# A minibinder against a flavin reductase like protein from Thermoproteota

The starting design is a helical minibinder of 92 residues. It meets its target, a flavin reductase like domain-containing protein from Thermoproteota, through a loop and the surrounding helices.

Target sequence: MKADVGDYFYRLLHPSLTVLLVSKSSEKVNVMACSWCTPVSEDPPLIAVAVSRESLTNQLIRESREFTVNVPPASMLKQIWKAGTTSGRRVDKVKALGLKLSSSKAISTPVVEGCLASLECTVVSEVEAGECTLFIGEVKAAYADKNAFRRGLWDLTKAELPLHLGSRYFTIPRERVQPPR

Starting design: MSERLRRAIERIARAYIDGPFEPLIGGVDAAVQRAARELGLSPEDVDRLYDAVNRAFDALDRIPVSDPDYERKADRAVREQIEILEEAERRR

Structure prediction before any mutation:
């Protein structure tokens, strides 16, 4: 027998990959933890991110038309959590979390050093979706740690990827499986 | 401290303790702005809410979630942060 989950409906689609979104203006760089990010097209290469209309990140993406998506390892769980529990409207999150940024290859918005992968995106469209804006970004560059991402797949013996369950809970997948014959 | 501000602090802290708070979806900005709208907070009180929530989350993060007394200690920590803010306002 199944039970109603009410307001937790979205958690039925978790665990979800955890990412750090970086956005900027001419004077500010911000970081946000996000678990609502997904590819939506191979050709052209598009991803979507859902970002609260109340967040500083939403404002900065609207202003710059750029963002980077950074895939953090599980060793950064503390920074991931603090990024979501601190407002960039009140503090410089990059400094407060001790994050180090480096230059992107294709866009002006930087990427997070120490993450296993980064995608550099420019906004091609946006849709208001309740309390969020869904930003559709074209992927201008995408790269990953060569020891952790091999032959088109994450090597889960090297990549400890925190997948978000909801609230403060994550899981770290350990093994790759394939469909039985 | 206004009763509305107190209610807002308690609502956000309760969500953080009980699990509805989503740091990776809307985070603290979404929580603060929603409470401010629903409870009719002034802009000054919104600034105070951000500061109070930050202090409350820091205090709560010091309590291991595996602690068998977590909820009691968490409730006390939130009350203590509210009392600190109230005392500071009385001295102004």
């Amino acid at each position: 027998m199944k039970a109603d989950v009410g307001d937790y409906f979205y958690r039925l689609l978790h665990p979800s990959l955890t990412v750090l979104l970086v956005s900027k203006s001419s004077e500010k760089v911000n970081v946000m933890a996000c678990s609502w990010c997904t590819p939506v097209s191979e050709d052209p290469p598009l991803i979507a991110v859902a970002v609260s209309r109340e967040s500083l990140t939403n404002q900065l993406i609207r202003e710059s038309r750029e963002f980077t998506v950074n895939v953090p390892p599980a060793s950064m769980l503390k920074q991931i959590w603090k990024a979501g529990t601190t407002s960039g409207r009140r503090v410089d999150k990059v400094k407060a979390l001790g994050l180090k940024l480096s230059s992107s290859k294709a866009i002006s918005t930087p990427v997070v050093e120490g993450c296993l992968a980064s995608l550099e995106c420019t906004v091609v469209s946006e849709v208001e979706a309740g309390e969020c804006t869904l930003f559709i970004g074209e992927v201008k560059a995408a790269y990953a740690d060569k020891n952790a991402f091999r032959r088109g797949l994450w090597d889960l013996t090297k990549a400890e990827l925190p997948l978000h369950l909801g609230s403060r809970y994550f899981t770290i997948p350990r093994e790759r499986v394939q469909p039985p014959r | 401290m206004s009763e509305r501000l107190r209610r807002a602090i308690e609502r956000i802290a309760r969500a953080y303790i009980d699990g509805p708070f989503e740091p990776l979806i809307g985070g603290v900005d979404a929580a603060v702005q929603r409470a401010a709208r629903e409870l009719g907070l002034s802009p000054e009180d919104v600034d105070r809410l951000y500061d109070a929530v930050n202090r409350a989350f820091d205090a709560l993060d010091r309590i291991p979630v595996s602690d068998p007394d977590y909820e009691r200690k968490a409730d006390r920590a939130v009350r203590e942060q509210i009392e600190i803010l109230e005392e500071a306002e009385r001295r102004r």

The binder loop between helices 1 and 2 sets L24 into a pocket lined by target residues including A33, S35, H164 and F170. Binder Y16, on helix 1, lies against target W81, while binder D29, on helix 2, pairs with target R89. Acidic side chains along binder helix 3 face target K82 and R90.

The structures and binding effects here are computed, so they are plausible guesses and have not been measured. Each variant is made from, and compared with, the best design so far, called the template.

## 1. Positions 28 and 50

Changing V to S at position 28 in helix 2 and Y to L at position 50 in helix 3 weakens the modelled interaction. Binder S28 hydrogen bonds to the backbone of target T85 but gives up valine's packing against target T85 and S87. Binder L50 stays on target R90 and trades target S87 for R89, while binder D47 loses its salt bridge to R90. Reduced packing may be the cost, though either substitution could be responsible.

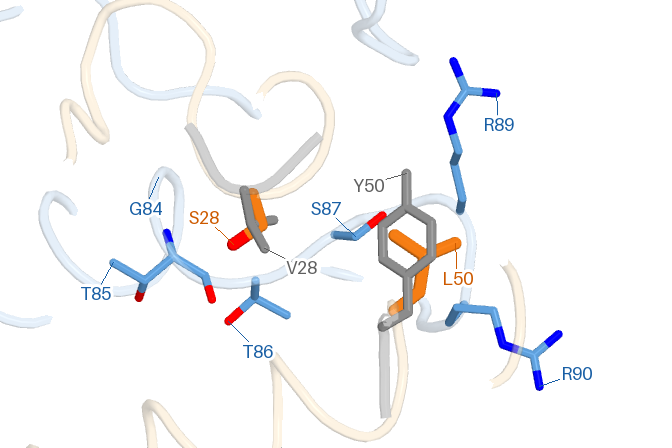
V to S at position 28 and Y to L at position 50, with old side chains gray, new ones orange and target residues, including T85, S87 and R90, blue. In every panel, a dashed line is a polar contact in that particular model; the text follows the consensus of the predictions, so the two can differ.

## 2. Position 33

With Q to L at position 33 in helix 2, the modelled interaction gets stronger. Both side chains rest against target E54, so the local contact explains little. Elsewhere, the backbones of binder L60, D61 and I63 gain hydrogen bonds to target R168, while salt bridges to target E131 and K82 disappear. Leucine favors helices and may subtly change how the binder sits. This variant becomes the template.

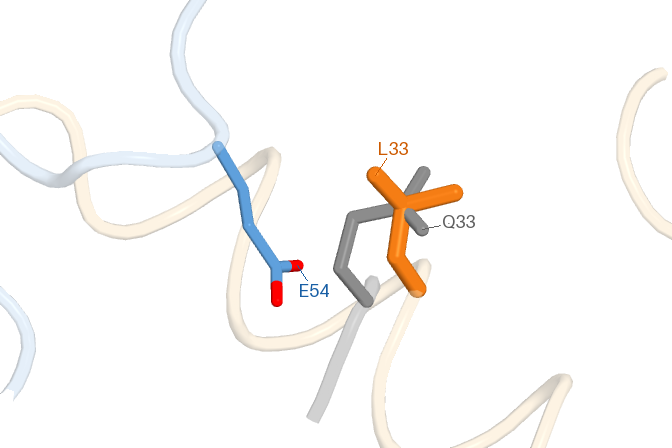
Q to L at position 33, beside target E54.

## 3. Positions 19 and 24

Two loop substitutions, G to L at position 19 and L to F at position 24, make the modelled interaction weaker. Binder L19 reaches target W81, S167 and R168, and binder F24 keeps leucine's pocket contacts while adding target T18. However, binder D18 and P20 lose their hold on target D7 and Y8. The extra bulk may displace the loop, but the two effects cannot be separated.

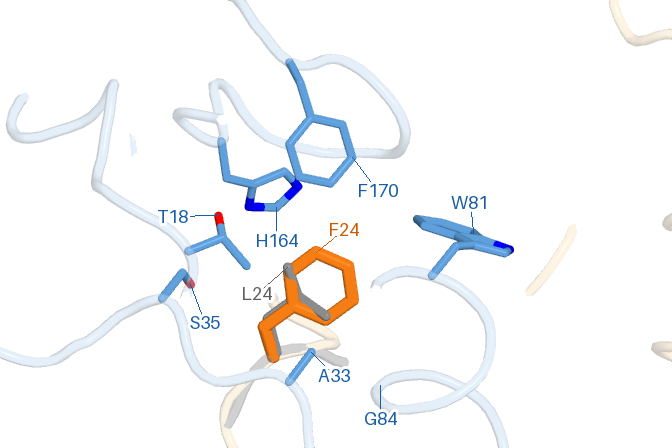
L to F at position 24, among target T18, A33, W81, H164 and F170.

## 4. Position 24

Substituting L to N at position 24 gives a weaker modelled interaction. Asparagine hydrogen bonds to target S35 and H164 and touches target W36, but abandons leucine's packing, including that with target A33, W81 and F170. The new polar bonds probably do not repay the cost of burying an amide in a largely nonpolar pocket.

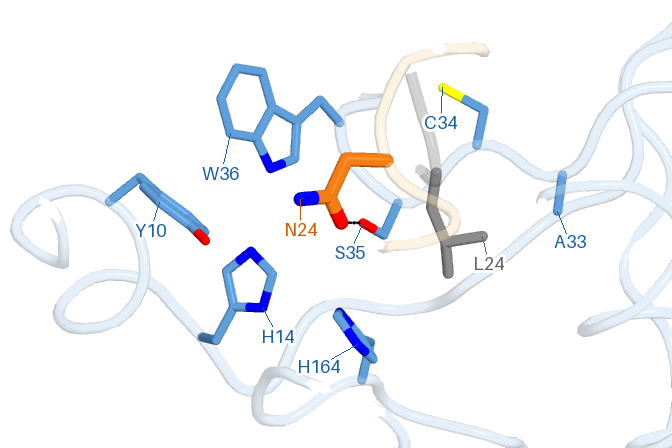
L to N at position 24, with target A33, S35, W36 and H164.

## 5. Position 66

After S to D at position 66, in the loop following helix 3, the modelled interaction is weaker. Serine only grazes target Y169, and aspartate finds no lasting partner. Hydrogen bonds from binder Y16 to target W81 and from binder L60 to target R168 are lost, so the effect appears indirect.

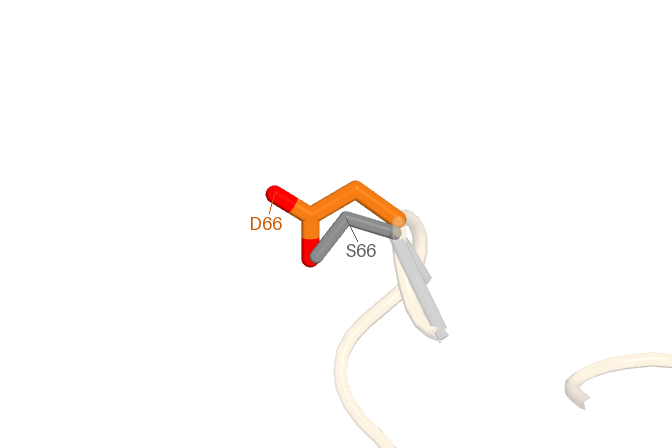
S to D at position 66, with the old binder laid onto the new pose and no target residue near enough to draw.

## 6. Position 25

The loop substitution I to T at position 25 leaves the modelled interaction essentially unchanged. Threonine, also branched at its beta carbon, preserves the contact with target W36 and the backbone hydrogen bond to target S52. Isoleucine's contact with target C132 goes and seems dispensable. The template keeps I25.

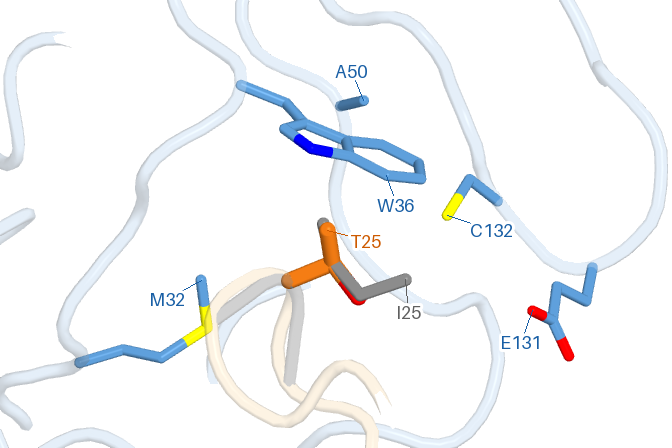
I to T at position 25, near target W36 and C132.

## 7. Position 61

Changing D to W at position 61 in helix 3 weakens the modelled interaction. Aspartate hydrogen bonds to target W81 and forms a salt bridge with target R168. Tryptophan lies against both and keeps the backbone bond to R168, but loses those side-chain bonds. Binder Y16 also loses its hydrogen bond to target W81. This site seems to value charge and polarity over bulk.

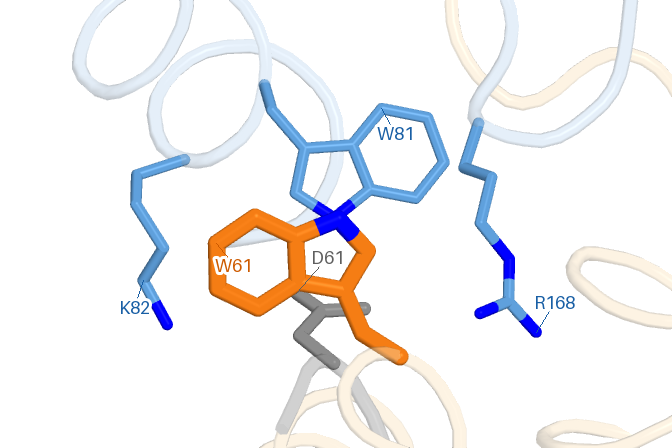
D to W at position 61, with target W81, K82 and R168.

## 8. Positions 20 and 30

This variant combines P to K at position 20 in the loop with A to V at position 30 in helix 2, and the modelled interaction gets weaker. Proline fits against target D7, Y8 and Y10, whereas lysine merely brushes Y8. Binder position 30 stays marginal with either residue. The contacts point toward the lost proline, although this pair does not isolate it.

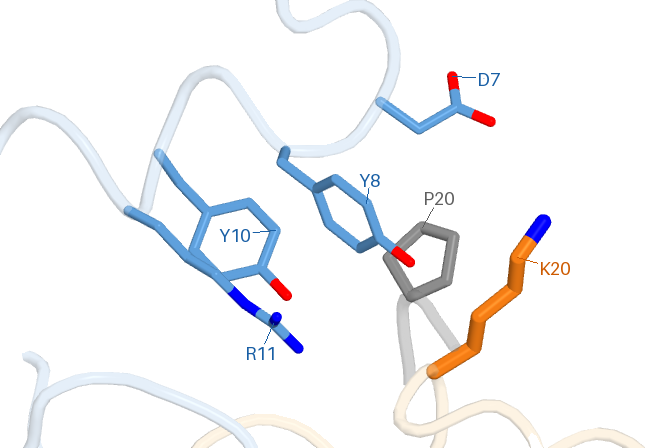
P to K at position 20, near target D7, Y8, Y10 and R11.

## 9. Position 21

Adding a hydroxyl in the loop, through F to Y at position 21, makes the modelled interaction weaker. Both rings only skim target Y10 and R11, which offers no explanation. Farther away, losses include the hydrogen bond from binder Y16 to target W81 and the backbone bond from binder D61 to target R168.

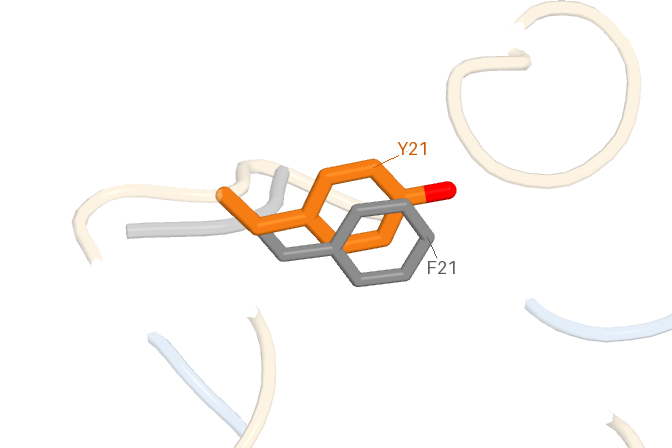
F to Y at position 21, with no target residue close enough to show.

## 10. Position 29

With D to Y at position 29 in helix 2, the modelled interaction becomes far weaker. Aspartate hydrogen bonds to target S87 and the backbone of target L56, and forms a salt bridge with target R89. Tyrosine just leans on S87 and R89. A compact carboxylate appears to suit this polar site in a way that a large neutral ring cannot.

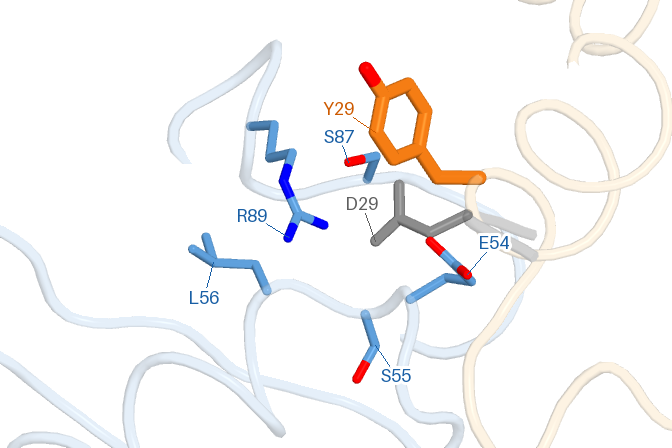
D to Y at position 29, among target S55, L56, S87 and R89.

## 11. Position 20

On its own, P to A at position 20 weakens the modelled interaction. Alanine loses proline's fit against target D7, Y8 and Y10, and binder D18 loses its backbone bond to target Y8, as in variant 8. Proline probably contributes both a packing surface and a restraint on loop shape.

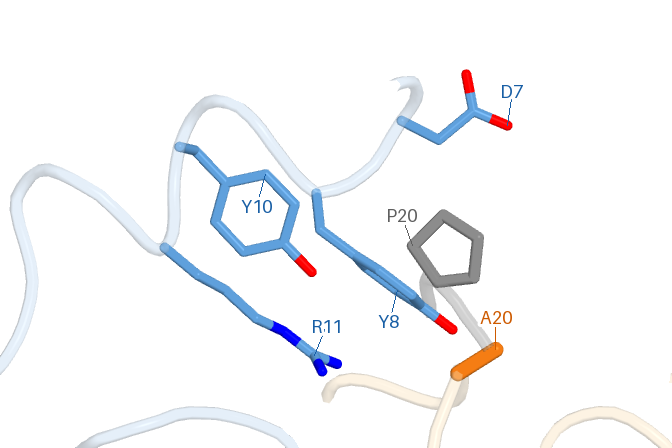
P to A at position 20, beside target D7, Y8, Y10 and R11.

## 12. Positions 22 and 25

Together in the loop, E to N at position 22 and I to T at position 25 strengthen the modelled interaction. Binder N22 stays against target Y10, leaves target W36 and hydrogen bonds to target S35 instead of Y10. Binder T25 retains the contacts with target W36 and S52. The backbones of binder G19 and P20 gain bonds to target R11 and Y10, respectively.

Since T25 alone makes little difference in variant 6, N22 probably drives the gain, perhaps with help from T25. Both join L33 in the template.

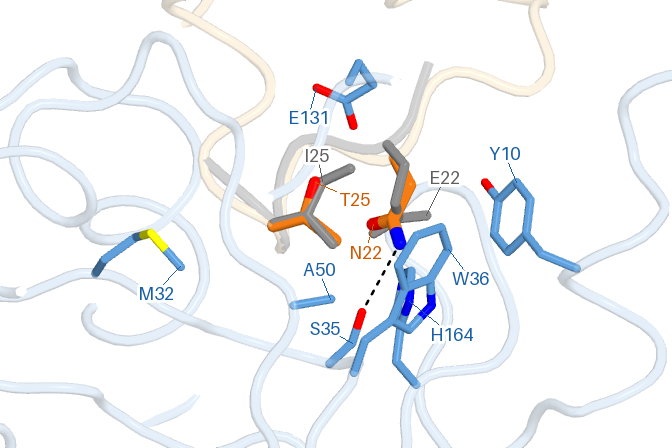
E to N at position 22 and I to T at position 25, with target Y10, S35 and W36.

## 13. Positions 24 and 65

Pairing L to N at position 24 with V to A at position 65, in separate loops, leaves the modelled interaction much weaker. Binder N24 again swaps pocket packing for polar contacts, and this time also loses the backbone-to-backbone bond with target S35. Binder A65 no longer reaches target R168 and Y169 as valine does. Variant 4 suggests that N24 accounts for some of the loss, but each share is unknown.

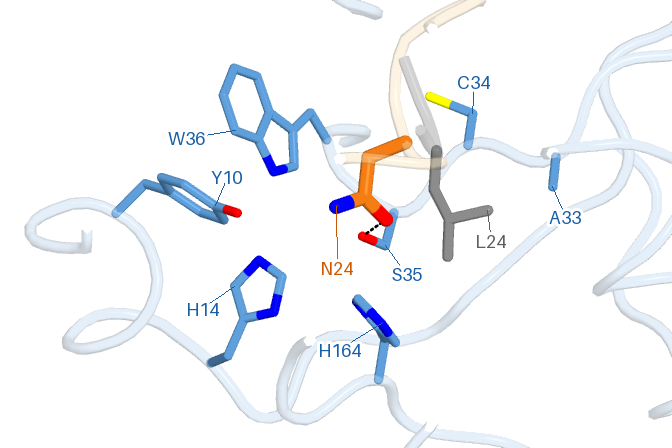
L to N at position 24, surrounded by target A33, S35, W36 and H164.

## 14. Positions 21 and 30

When F to S at position 21 accompanies A to F at position 30, the modelled interaction gets weaker. Binder position 21 remains peripheral, and binder F30 adds target E131 to alanine's contact with target E54. Meanwhile, binder Y16 loses its contacts with target W81 and T85. Binder F21 might support the loop's shape, or F30 might shift the pose.

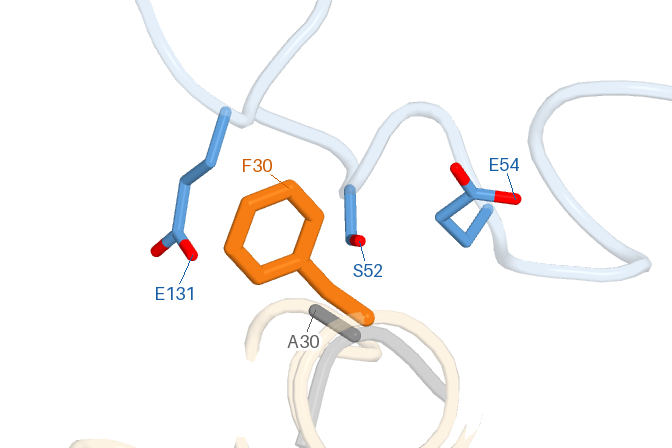
A to F at position 30, near target S52, E54 and E131.

## 15. Positions 22 and 25

The aromatic substitutions N to Y at position 22 and T to W at position 25 yield a weaker modelled interaction. Both keep the existing contacts, with binder Y22 adding target H14, W36 and H164, and binder W25 extending to target E131 and C132. Yet binder L24 loses a backbone bond to target S35, and binder D61 its salt bridge to target K82. The rings may crowd the loop despite touching more of the target.

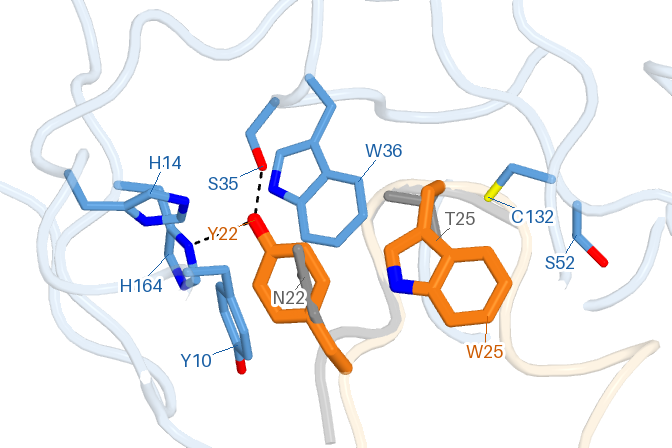
N to Y at position 22 and T to W at position 25, with target Y10, W36, C132 and H164.

## The resulting design

The best design is variant 12, carrying E to N at position 22, I to T at position 25 and Q to L at position 33. Its modelled interaction is far stronger than that of the starting design, and its interface is predicted with confidence.

Final sequence: MSERLRRAIERIARAYIDGPFNPLTGGVDAAVLRAARELGLSPEDVDRLYDAVNRAFDALDRIPVSDPDYERKADRAVREQIEILEEAERRR

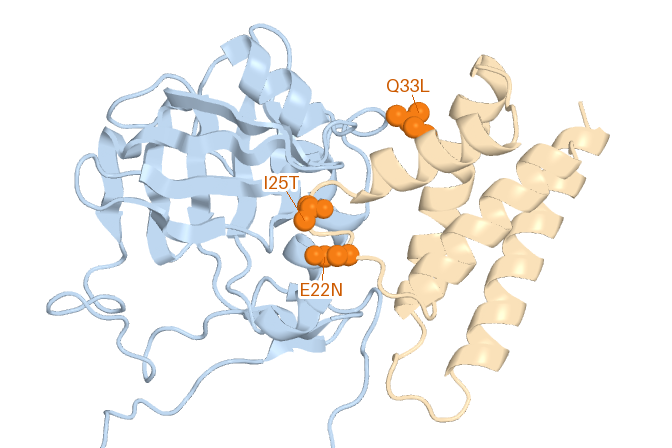
The whole final complex, with the target pale blue, the binder pale orange and side chains that differ from the start as orange spheres.

## What this target wants from a binder

The predictions favor a closely fitted binder loop. It has proline at position 20 against target D7 and Y8, asparagine at 22 bonding to target S35, and leucine at 24 in the pocket by target A33, W81 and F170. A modest branched side chain at binder position 25 suffices against target W36.

On the binder helices, they favor aspartate at 29 for target S87 and R89, leucine at 33 beside target E54, and aspartate at 61 for target W81 and R168. Binder Y16 on target W81 and the helix 3 acids facing target K82 and R90 complete the modelled interface, although Y16, D47, D51 and D58 are never varied.

The predictions argue against a polar residue at binder position 24, aromatic replacements for D29 or D61, and removal of P20. Added bulk in the loop deserves caution, as do changes to binder F21 and S66, which can weaken the modelled interaction while hardly meeting the target.